The starting design is a nanobody set against the strands and loops of an MmcQ/YjbR family DNA-binding protein from Budviciaceae. Residues are numbered sequentially along each chain, not by an antibody scheme.

Target: MDKQDCIKYCLTQVGSVHDYQPLWEADRVKVGGKIFAILSDLNGRPCISLKCSPALAERLRDEYQDIIPGYHLNKALWNTLFLDGTLEGTLIKNMIDISYQEVRALLPAYVKKSLAAGESSKAIQ

Starting design: QLQLVESGGGLVQAGGSMRLSCAASRNVFLSVAGWHRQAPGKQRELVAKIFDDKTSYADSVKGRFTISRDNTKNTVYLQMNSLKVEDTAVYYCAAFNFRTLDDYWGQGTQVTVSS

Co-folded model of the target and the binder:
Amino acid sequence: MDKQDCIKYCLTQVGSVHDYQPLWEADRVKVGGKIFAILSDLNGRPCISLKCSPALAERLRDEYQDIIPGYHLNKALWNTLFLDGTLEGTLIKNMIDISYQEVRALLPAYVKKSLAAGESSKAIQ
Amino acid sequence: QLQLVESGGGLVQAGGSMRLSCAASRNVFLSVAGWHRQAPGKQRELVAKIFDDKTSYADSVKGRFTISRDNTKNTVYLQMNSLKVEDTAVYYCAAFNFRTLDDYWGQGTQVTVSS
């Protein structure tokens, strides 16, 4: 998956919104105003940065050389995944899903209720 | 709450110089900061940024504008030289905090370049 494929997959998540941060030169995807995916370049390599539990983050770094601690981010919670290496698209999608759910879970209750209502409306259509 | 405060704007004749300052309201300043401008009826555009001591500029201001920062004062500057009437705009300081993942904007300062 390249960066555009990742953005497209991120945008399948309910309430996801994409913007671009010129200061960072990064594409970002948010839910409820909070970032769950960051698409950028590190040393010329395309990458996605995603949130997960500290235990999972450590296991992924141990298993995959293309997964490193989140660059400039909270390294306990964020990993950076290089997109030009050997990481499978299924793994990248799973990590996007995890990041989305981790960030969504921390949103205020009224925001989570609004997202749930949006899911019900789309499911009816 | 972190806020950005711009200062140094005003009226200047074409060919003149002006320096804008941007200070954080709390002693938490980011490694990534920049200046945007918005002329009447135009979209806001990034004119200069500084990230990890690397600088970049819009083509329209290269060689005339210089971004710098003073980490001891938690302040970012925009030195504007050889000003043109087309540089007339509201100038906004912006920053991004990598720890909180929050964007910050100043309220803007007017720069008017008269011919």

In the binder's CDR3, Phe96 lies against target Trp24 and Ile35, Phe98 against target Trp24 and His72, and Leu101 against target Ile35 and Trp78. Binder Asp103 hydrogen-bonds to target Gln21 and forms a salt bridge with target Arg28. In CDR2, Lys49 meets the target's Pro22 backbone, Leu23 and Glu25, while Phe51 and Asp52 engage target His72. Val32 of CDR1 touches target Leu23, and framework Leu46 touches target Pro22.

All structures and outcomes here are computed predictions, not measurements. Each step applies its changes to the working design, the best binder so far.

## Step 1: Arg99Gln

Arg99 in CDR3 has no stable contact with the target. With Arg99Gln, predicted binding goes up, and the change is kept. Gln99 finds no lasting partner either, but binder Phe51 gains contact with target Trp24, so the benefit may be indirect.

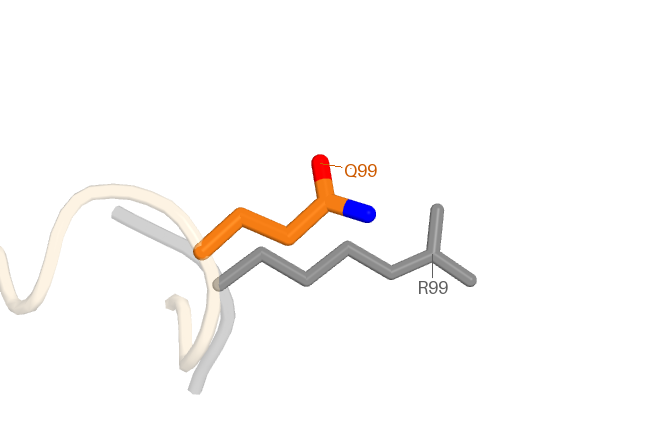
Arg99Gln, with the old side chain gray and the new one orange; target residues, blue in close-ups, are too distant to appear here. Each close-up shows one of several predicted models, with close polar atoms joined by dashes; only those that persist from model to model count as bonds in the text.

## Step 2: Phe98Ile and Leu101Tyr

Phe98 rests on target Trp24 and His72, and Leu101 on target Ile35 and Trp78. Should both changes be made, recognition is predicted to deteriorate sharply, so they are dropped. The variant cannot be placed reliably. Either side chain may fit its site poorly.

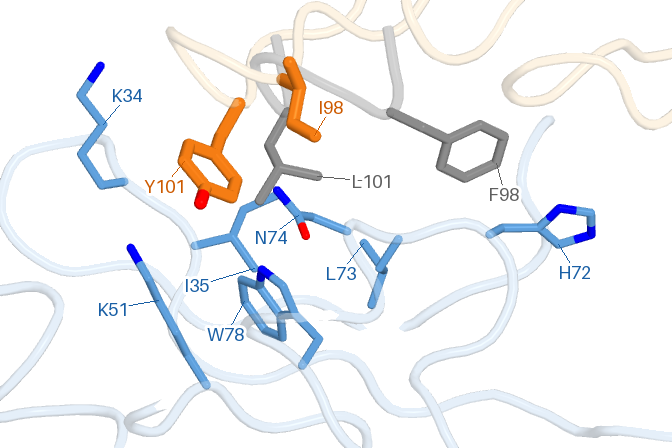
Phe98Ile and Leu101Tyr near target Ile35, His72, Leu73 and Trp78.

## Step 3: Ala33Gly and Phe51Ile

Ala33 in CDR1 grazes target Leu23, and Phe51 contacts target Trp24 and His72. The pair is computed to be unfavorable and is set aside. Gly33 still grazes Leu23, while Ile51 keeps Trp24 but loses His72. The missing ring may explain this, though glycine could also loosen CDR1.

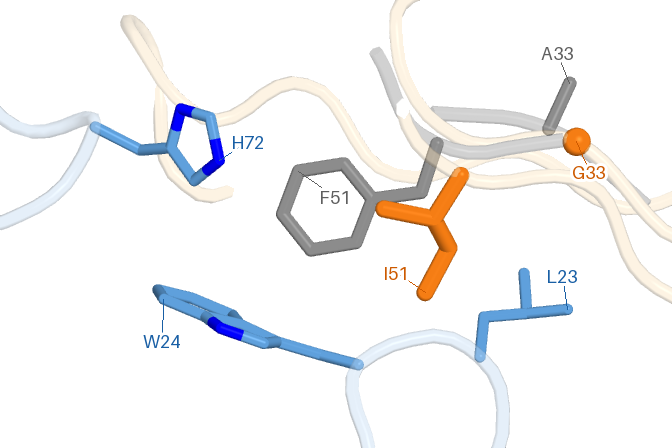
Ala33Gly and Phe51Ile with target Leu23, Trp24 and His72.

## Step 4: Phe98Leu

The Phe98 ring lies against target Trp24 and His72. Relative to the working design, Phe98Leu makes the predicted interaction much stronger, and it is carried forward.

Leu98 keeps both partners and adds target Leu73. Binder Val32, His36 and Phe96 gain contacts with target Trp24, Leu23 and Gln21, respectively, while binder Asp52 loses its hydrogen bond to target His72. The smaller hydrophobic side chain probably lets the whole face settle more snugly.

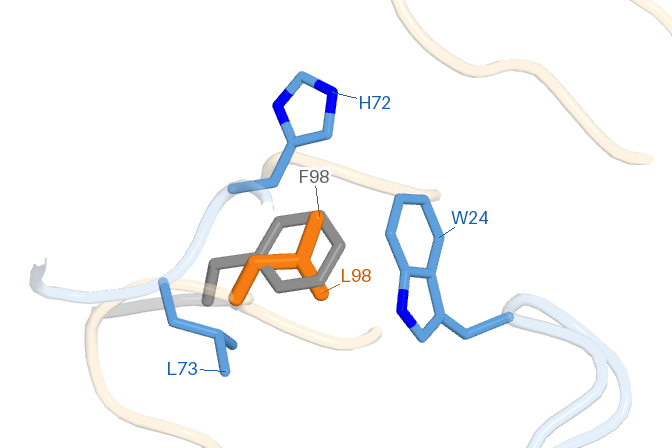
Phe98Leu among target Trp24, His72 and Leu73.

## Step 5: Leu101Phe

Leu101 now touches target Ile38 as well as Ile35 and Trp78. In the prediction, Leu101Phe greatly underperforms the working design and is discarded. No dependable binding arrangement emerges, perhaps because a rigid ring is too bulky for this hydrophobic patch.

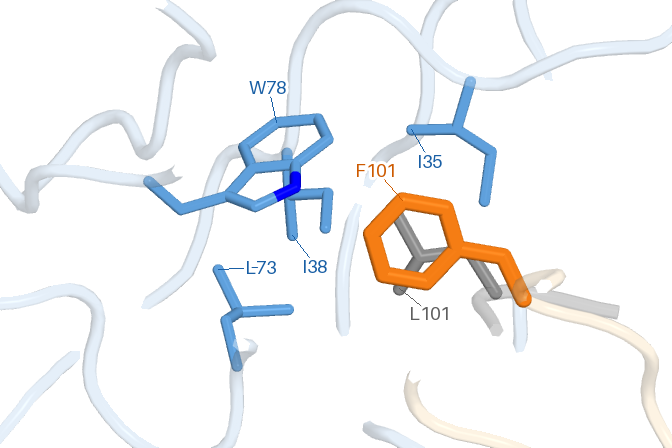
Leu101Phe with target Ile35, Ile38, Leu73 and Trp78.

## Step 6: Val32Met

Val32 sits against target Leu23 and Trp24. Val32Met is modelled as a severely compromised binder, so valine stays. Met32 keeps both contacts, but binder His36 loses target Leu23, Phe51 loses target Trp24, and Gln99 loses a hydrogen bond it has by now formed to the target's His72 backbone. The longer side chain may push its neighbors away from the target.

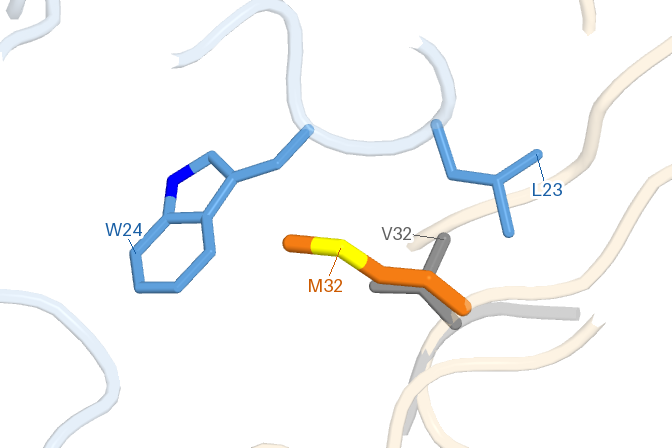
Val32Met beside target Leu23 and Trp24.

## Step 7: Asp52Glu and Ser56Gly

Neither CDR2 residue holds a persistent contact at this point. With the two changes, predicted binding rises, and both join the working design. Glu52 just reaches target His72, and Gly56 remains without a partner. So light a contact hardly explains the gain, and neither change can be credited alone.

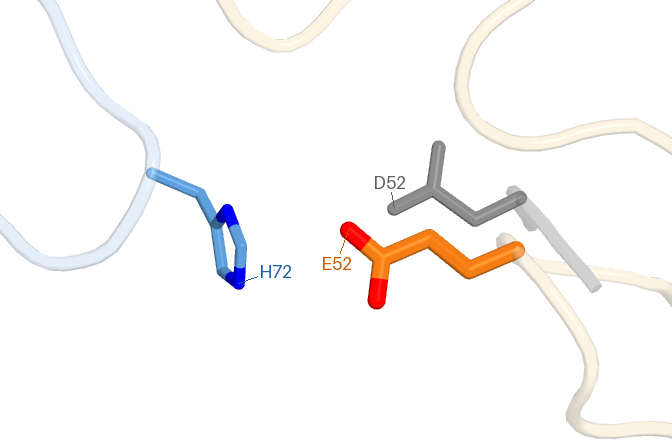
Asp52Glu beside target His72.

## Step 8: Phe51Tyr, Leu98Ile and Asp103Asn

Phe51 and Leu98 share target Trp24 and His72, Leu98 also meets target Leu73, and Asp103 bonds with target Gln21 and Arg28. If all three are changed, recognition is expected to deteriorate greatly, and none is kept. The complex is too uncertain to read. Losing the charge opposite Arg28 is one plausible cost, as are the added hydroxyl and the altered branching.

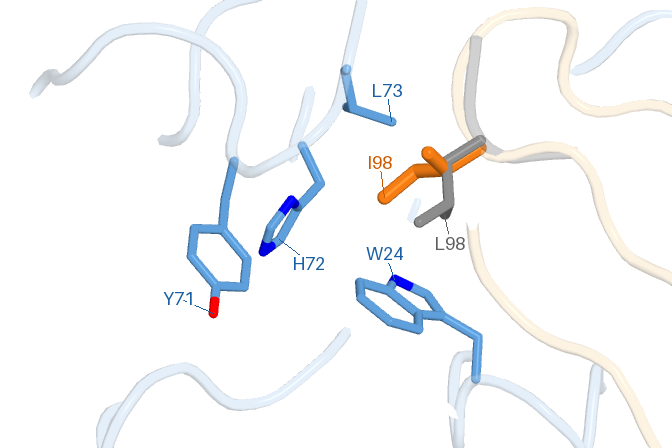
Leu98Ile, overlaid on the earlier design's pose, with target Trp24, Tyr71, His72 and Leu73.

## Step 9: Phe29Asp and Ala33Val

In CDR1, Phe29 has no regular partner and Ala33 brushes target Leu23. Together the changes have essentially no predicted effect, and the working design stands. Asp29 and Val33 repeat the old contact pattern, consistent with positions at the margin of the interface.

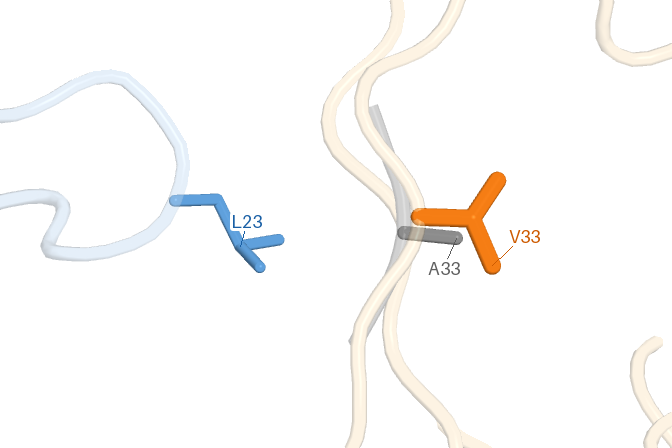
Ala33Val beside target Leu23.

## Step 10: Ala33Val and Asp53Thr

Ala33 lightly touches target Leu23, while Asp53 in CDR2 has no lasting contact. These changes make the modelled interaction weaker and are not adopted. Contacts at both positions stay as they were, and binder Lys49 gains a hydrogen bond to the target's Leu23 backbone. The contacts do not explain the decline.

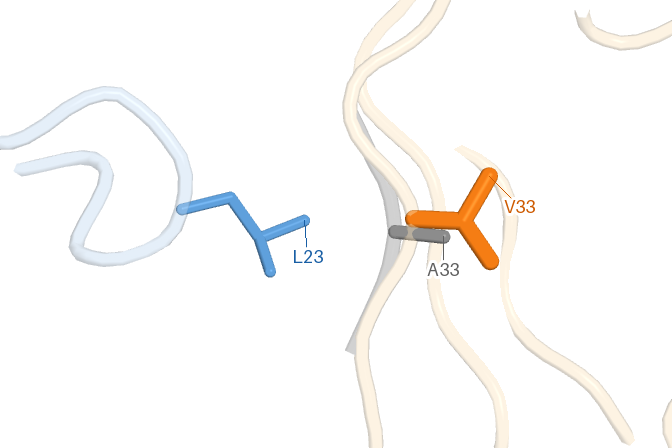
Ala33Val and nearby target Leu23.

## Step 11: Asn97Asp

Asn97 lies between two contacting CDR3 residues but has no firm contact itself. Asn97Asp roughly matches the working design in predicted binding and is not taken up here. Asp97 also lacks a partner, which may be why the added charge matters little.

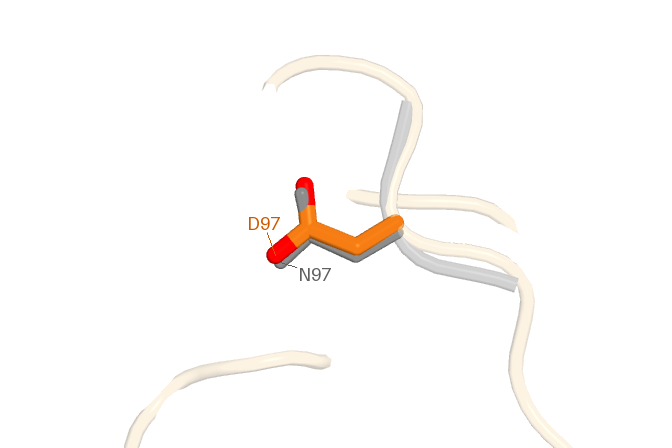
Asn97Asp, with no target residue near enough to draw.

## Step 12: Val32Leu and Gly34Val

Val32 contacts target Leu23 and Trp24, and Gly34 skims that same leucine. The variant is predicted to be a much poorer binder and is dropped. It has no trustworthy placement. Both changes add bulk near Leu23, suggesting crowding like that suspected for Val32Met.

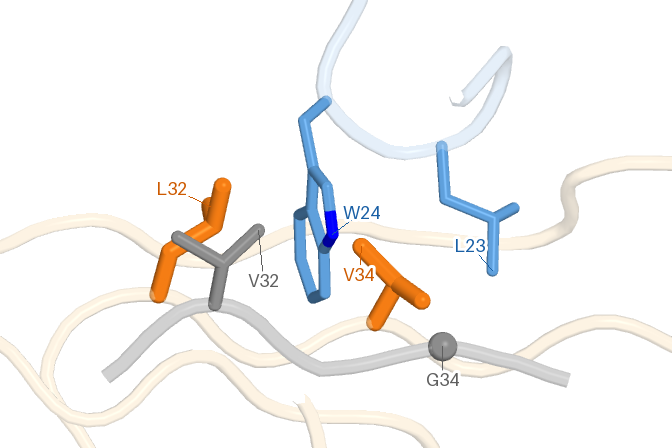
Val32Leu and Gly34Val with target Leu23 and Trp24.

## Step 13: Leu101Glu

Leu101 nestles against target Ile35, Ile38 and Trp78. With Leu101Glu, predicted binding falls steeply, so leucine stays.

Glu101 forms a salt bridge with target Lys51 and both touches and hydrogen-bonds to Trp78, but it loses the two isoleucines. Binder His36, Leu46 and Phe96 also lose target Leu23, Pro22 and Gln21, respectively. New polar bonds apparently cannot repay the lost hydrophobic packing.

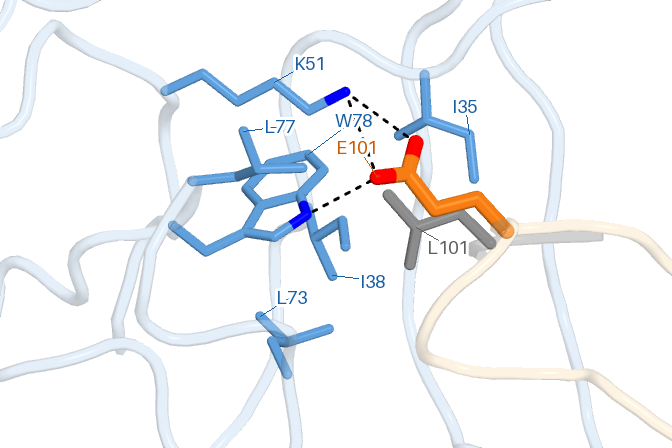
Leu101Glu with target Ile35, Ile38, Lys51 and Trp78.

## Step 14: Leu101Met and Asp103Gln

Leu101 covers the target's Ile35, Ile38 and Trp78 patch, and Asp103 pairs with target Gln21 and Arg28. Should both be replaced, modelled recognition worsens greatly, so neither change is kept. New contacts cannot be assigned with confidence. Methionine is more flexible than leucine and glutamine cannot form a salt bridge; either could contribute.

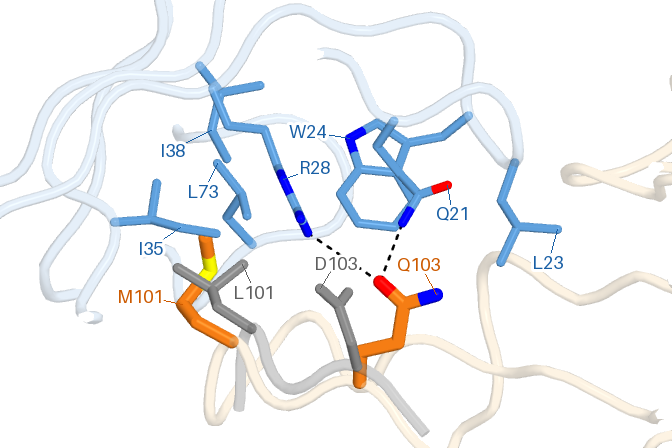
Leu101Met and Asp103Gln with target Gln21, Arg28, Ile35 and Ile38.

## Step 15: Phe51Tyr and Leu101Phe

Phe51 leans on target Trp24 and His72, and Leu101 on target Ile35, Ile38 and Trp78. The combination is computed to be highly unfavorable and is discarded. Its position on the target is unresolved. Leu101Phe alone gives a similar result, so this says little about Tyr51.

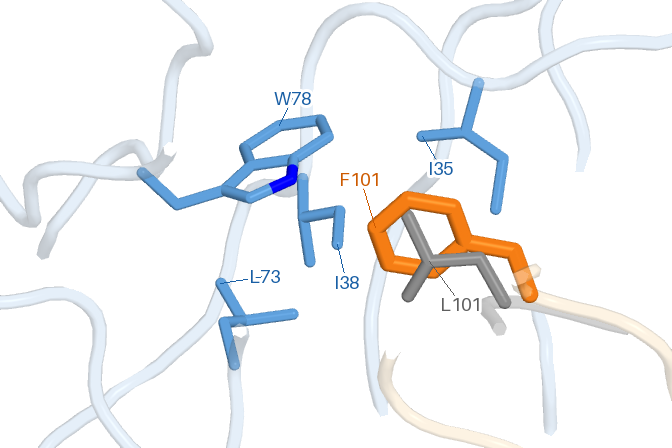
Leu101Phe among target Ile35, Ile38, Leu73 and Trp78.

## Step 16: Phe51Arg, Ala95Leu and Leu98Phe

Phe51 and Leu98 both meet target Trp24 and His72, Leu98 adds target Leu73, and Ala95 grazes target Leu23. In predicted binding, the set falls far short of the working design and is dropped. No reliable complex results. Undoing Phe98Leu probably hurts, and the charge at 51 or bulk at 95 may add to the cost.

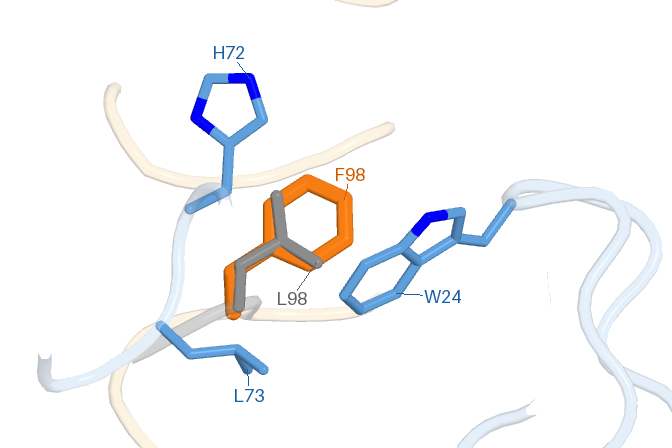
Leu98Phe with target Trp24, His72 and Leu73.

## Step 17: Leu30His, Ala33Val and Asn97Asp

Leu30 in CDR1 and Asn97 have no stable partners, and Ala33 brushes target Leu23. The variant is modelled as an improved binder, and all three changes are kept. Their own contacts are unchanged, while binder Lys49 gains a hydrogen bond to the target's Leu23 backbone. That bond also appears in the unfavorable step 10, so it is not a sufficient explanation. Only His30 is newly tried, but its effect is not isolated.

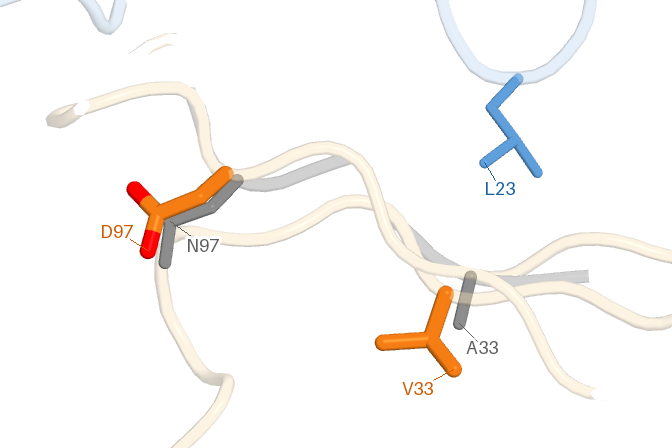
Ala33Val and Asn97Asp with target Leu23.

## Step 18: His30Asn, Glu52Gly and Lys54Arg

His30 and Lys54 lack persistent contacts, and Glu52 just reaches target His72. Relative to the working design, these changes weaken the predicted interaction and are set aside. Asn30 and Gly52 have no lasting partners, while Arg54 skims target Tyr71 and His72. Such marginal shifts leave the cause unclear.

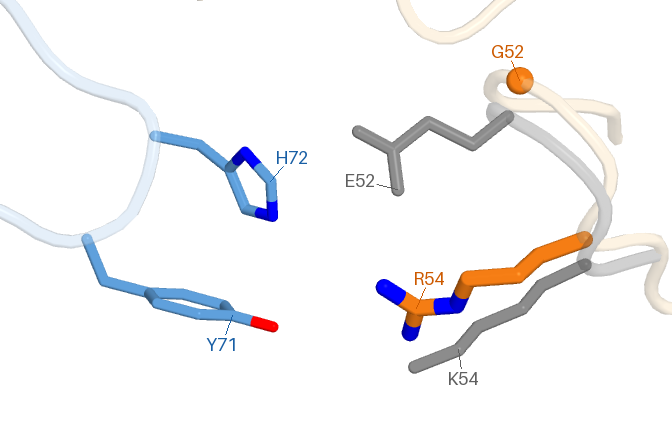
Glu52Gly and Lys54Arg with target Tyr71 and His72.

## The resulting design

The best design overall comes from step 17 and is predicted to bind far better than the start. It carries Leu30His, Ala33Val, Asp52Glu, Ser56Gly, Asn97Asp, Phe98Leu and Arg99Gln.

Final design: QLQLVESGGGLVQAGGSMRLSCAASRNVFHSVVGWHRQAPGKQRELVAKIFEDKTGYADSVKGRFTISRDNTKNTVYLQMNSLKVEDTAVYYCAAFDLQTLDDYWGQGTQVTVSS

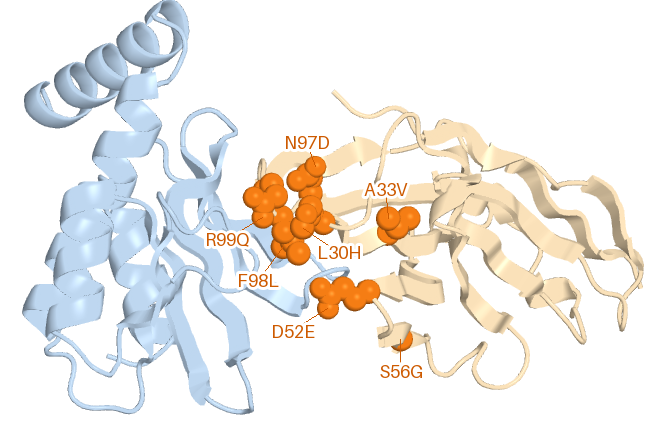
The final complex, with the target pale blue, the binder pale orange and side chains that differ from the start as orange spheres.

## What this target wants

The predictions favor closely fitted hydrophobic side chains: leucine at binder position 98 against target Trp24, His72 and Leu73, leucine at 101 against target Ile35, Ile38 and Trp78, and a compact valine at 32 against target Leu23 and Trp24. Binder Phe51 and Phe96 add aromatic packing around that tryptophan, while framework His36 and Leu46 cover target Leu23 and Pro22.

Around this core, the favored design pairs binder Lys49 with target Glu25, Asp103 with target Arg28 and Gln21, and Gln99 with the target's His72 backbone. Support for Phe51 and Asp103 comes only from combined changes, and His36, Leu46, Lys49 and Phe96 are never varied. Peripheral positions can help too, though their contacts are a poor guide to the outcome.

The predictions most clearly disfavor phenylalanine at 98 or 101, glutamate at 101 and a longer side chain at 32. Here they reward a snug fit over added bulk, and over a salt bridge gained at the expense of hydrophobic packing.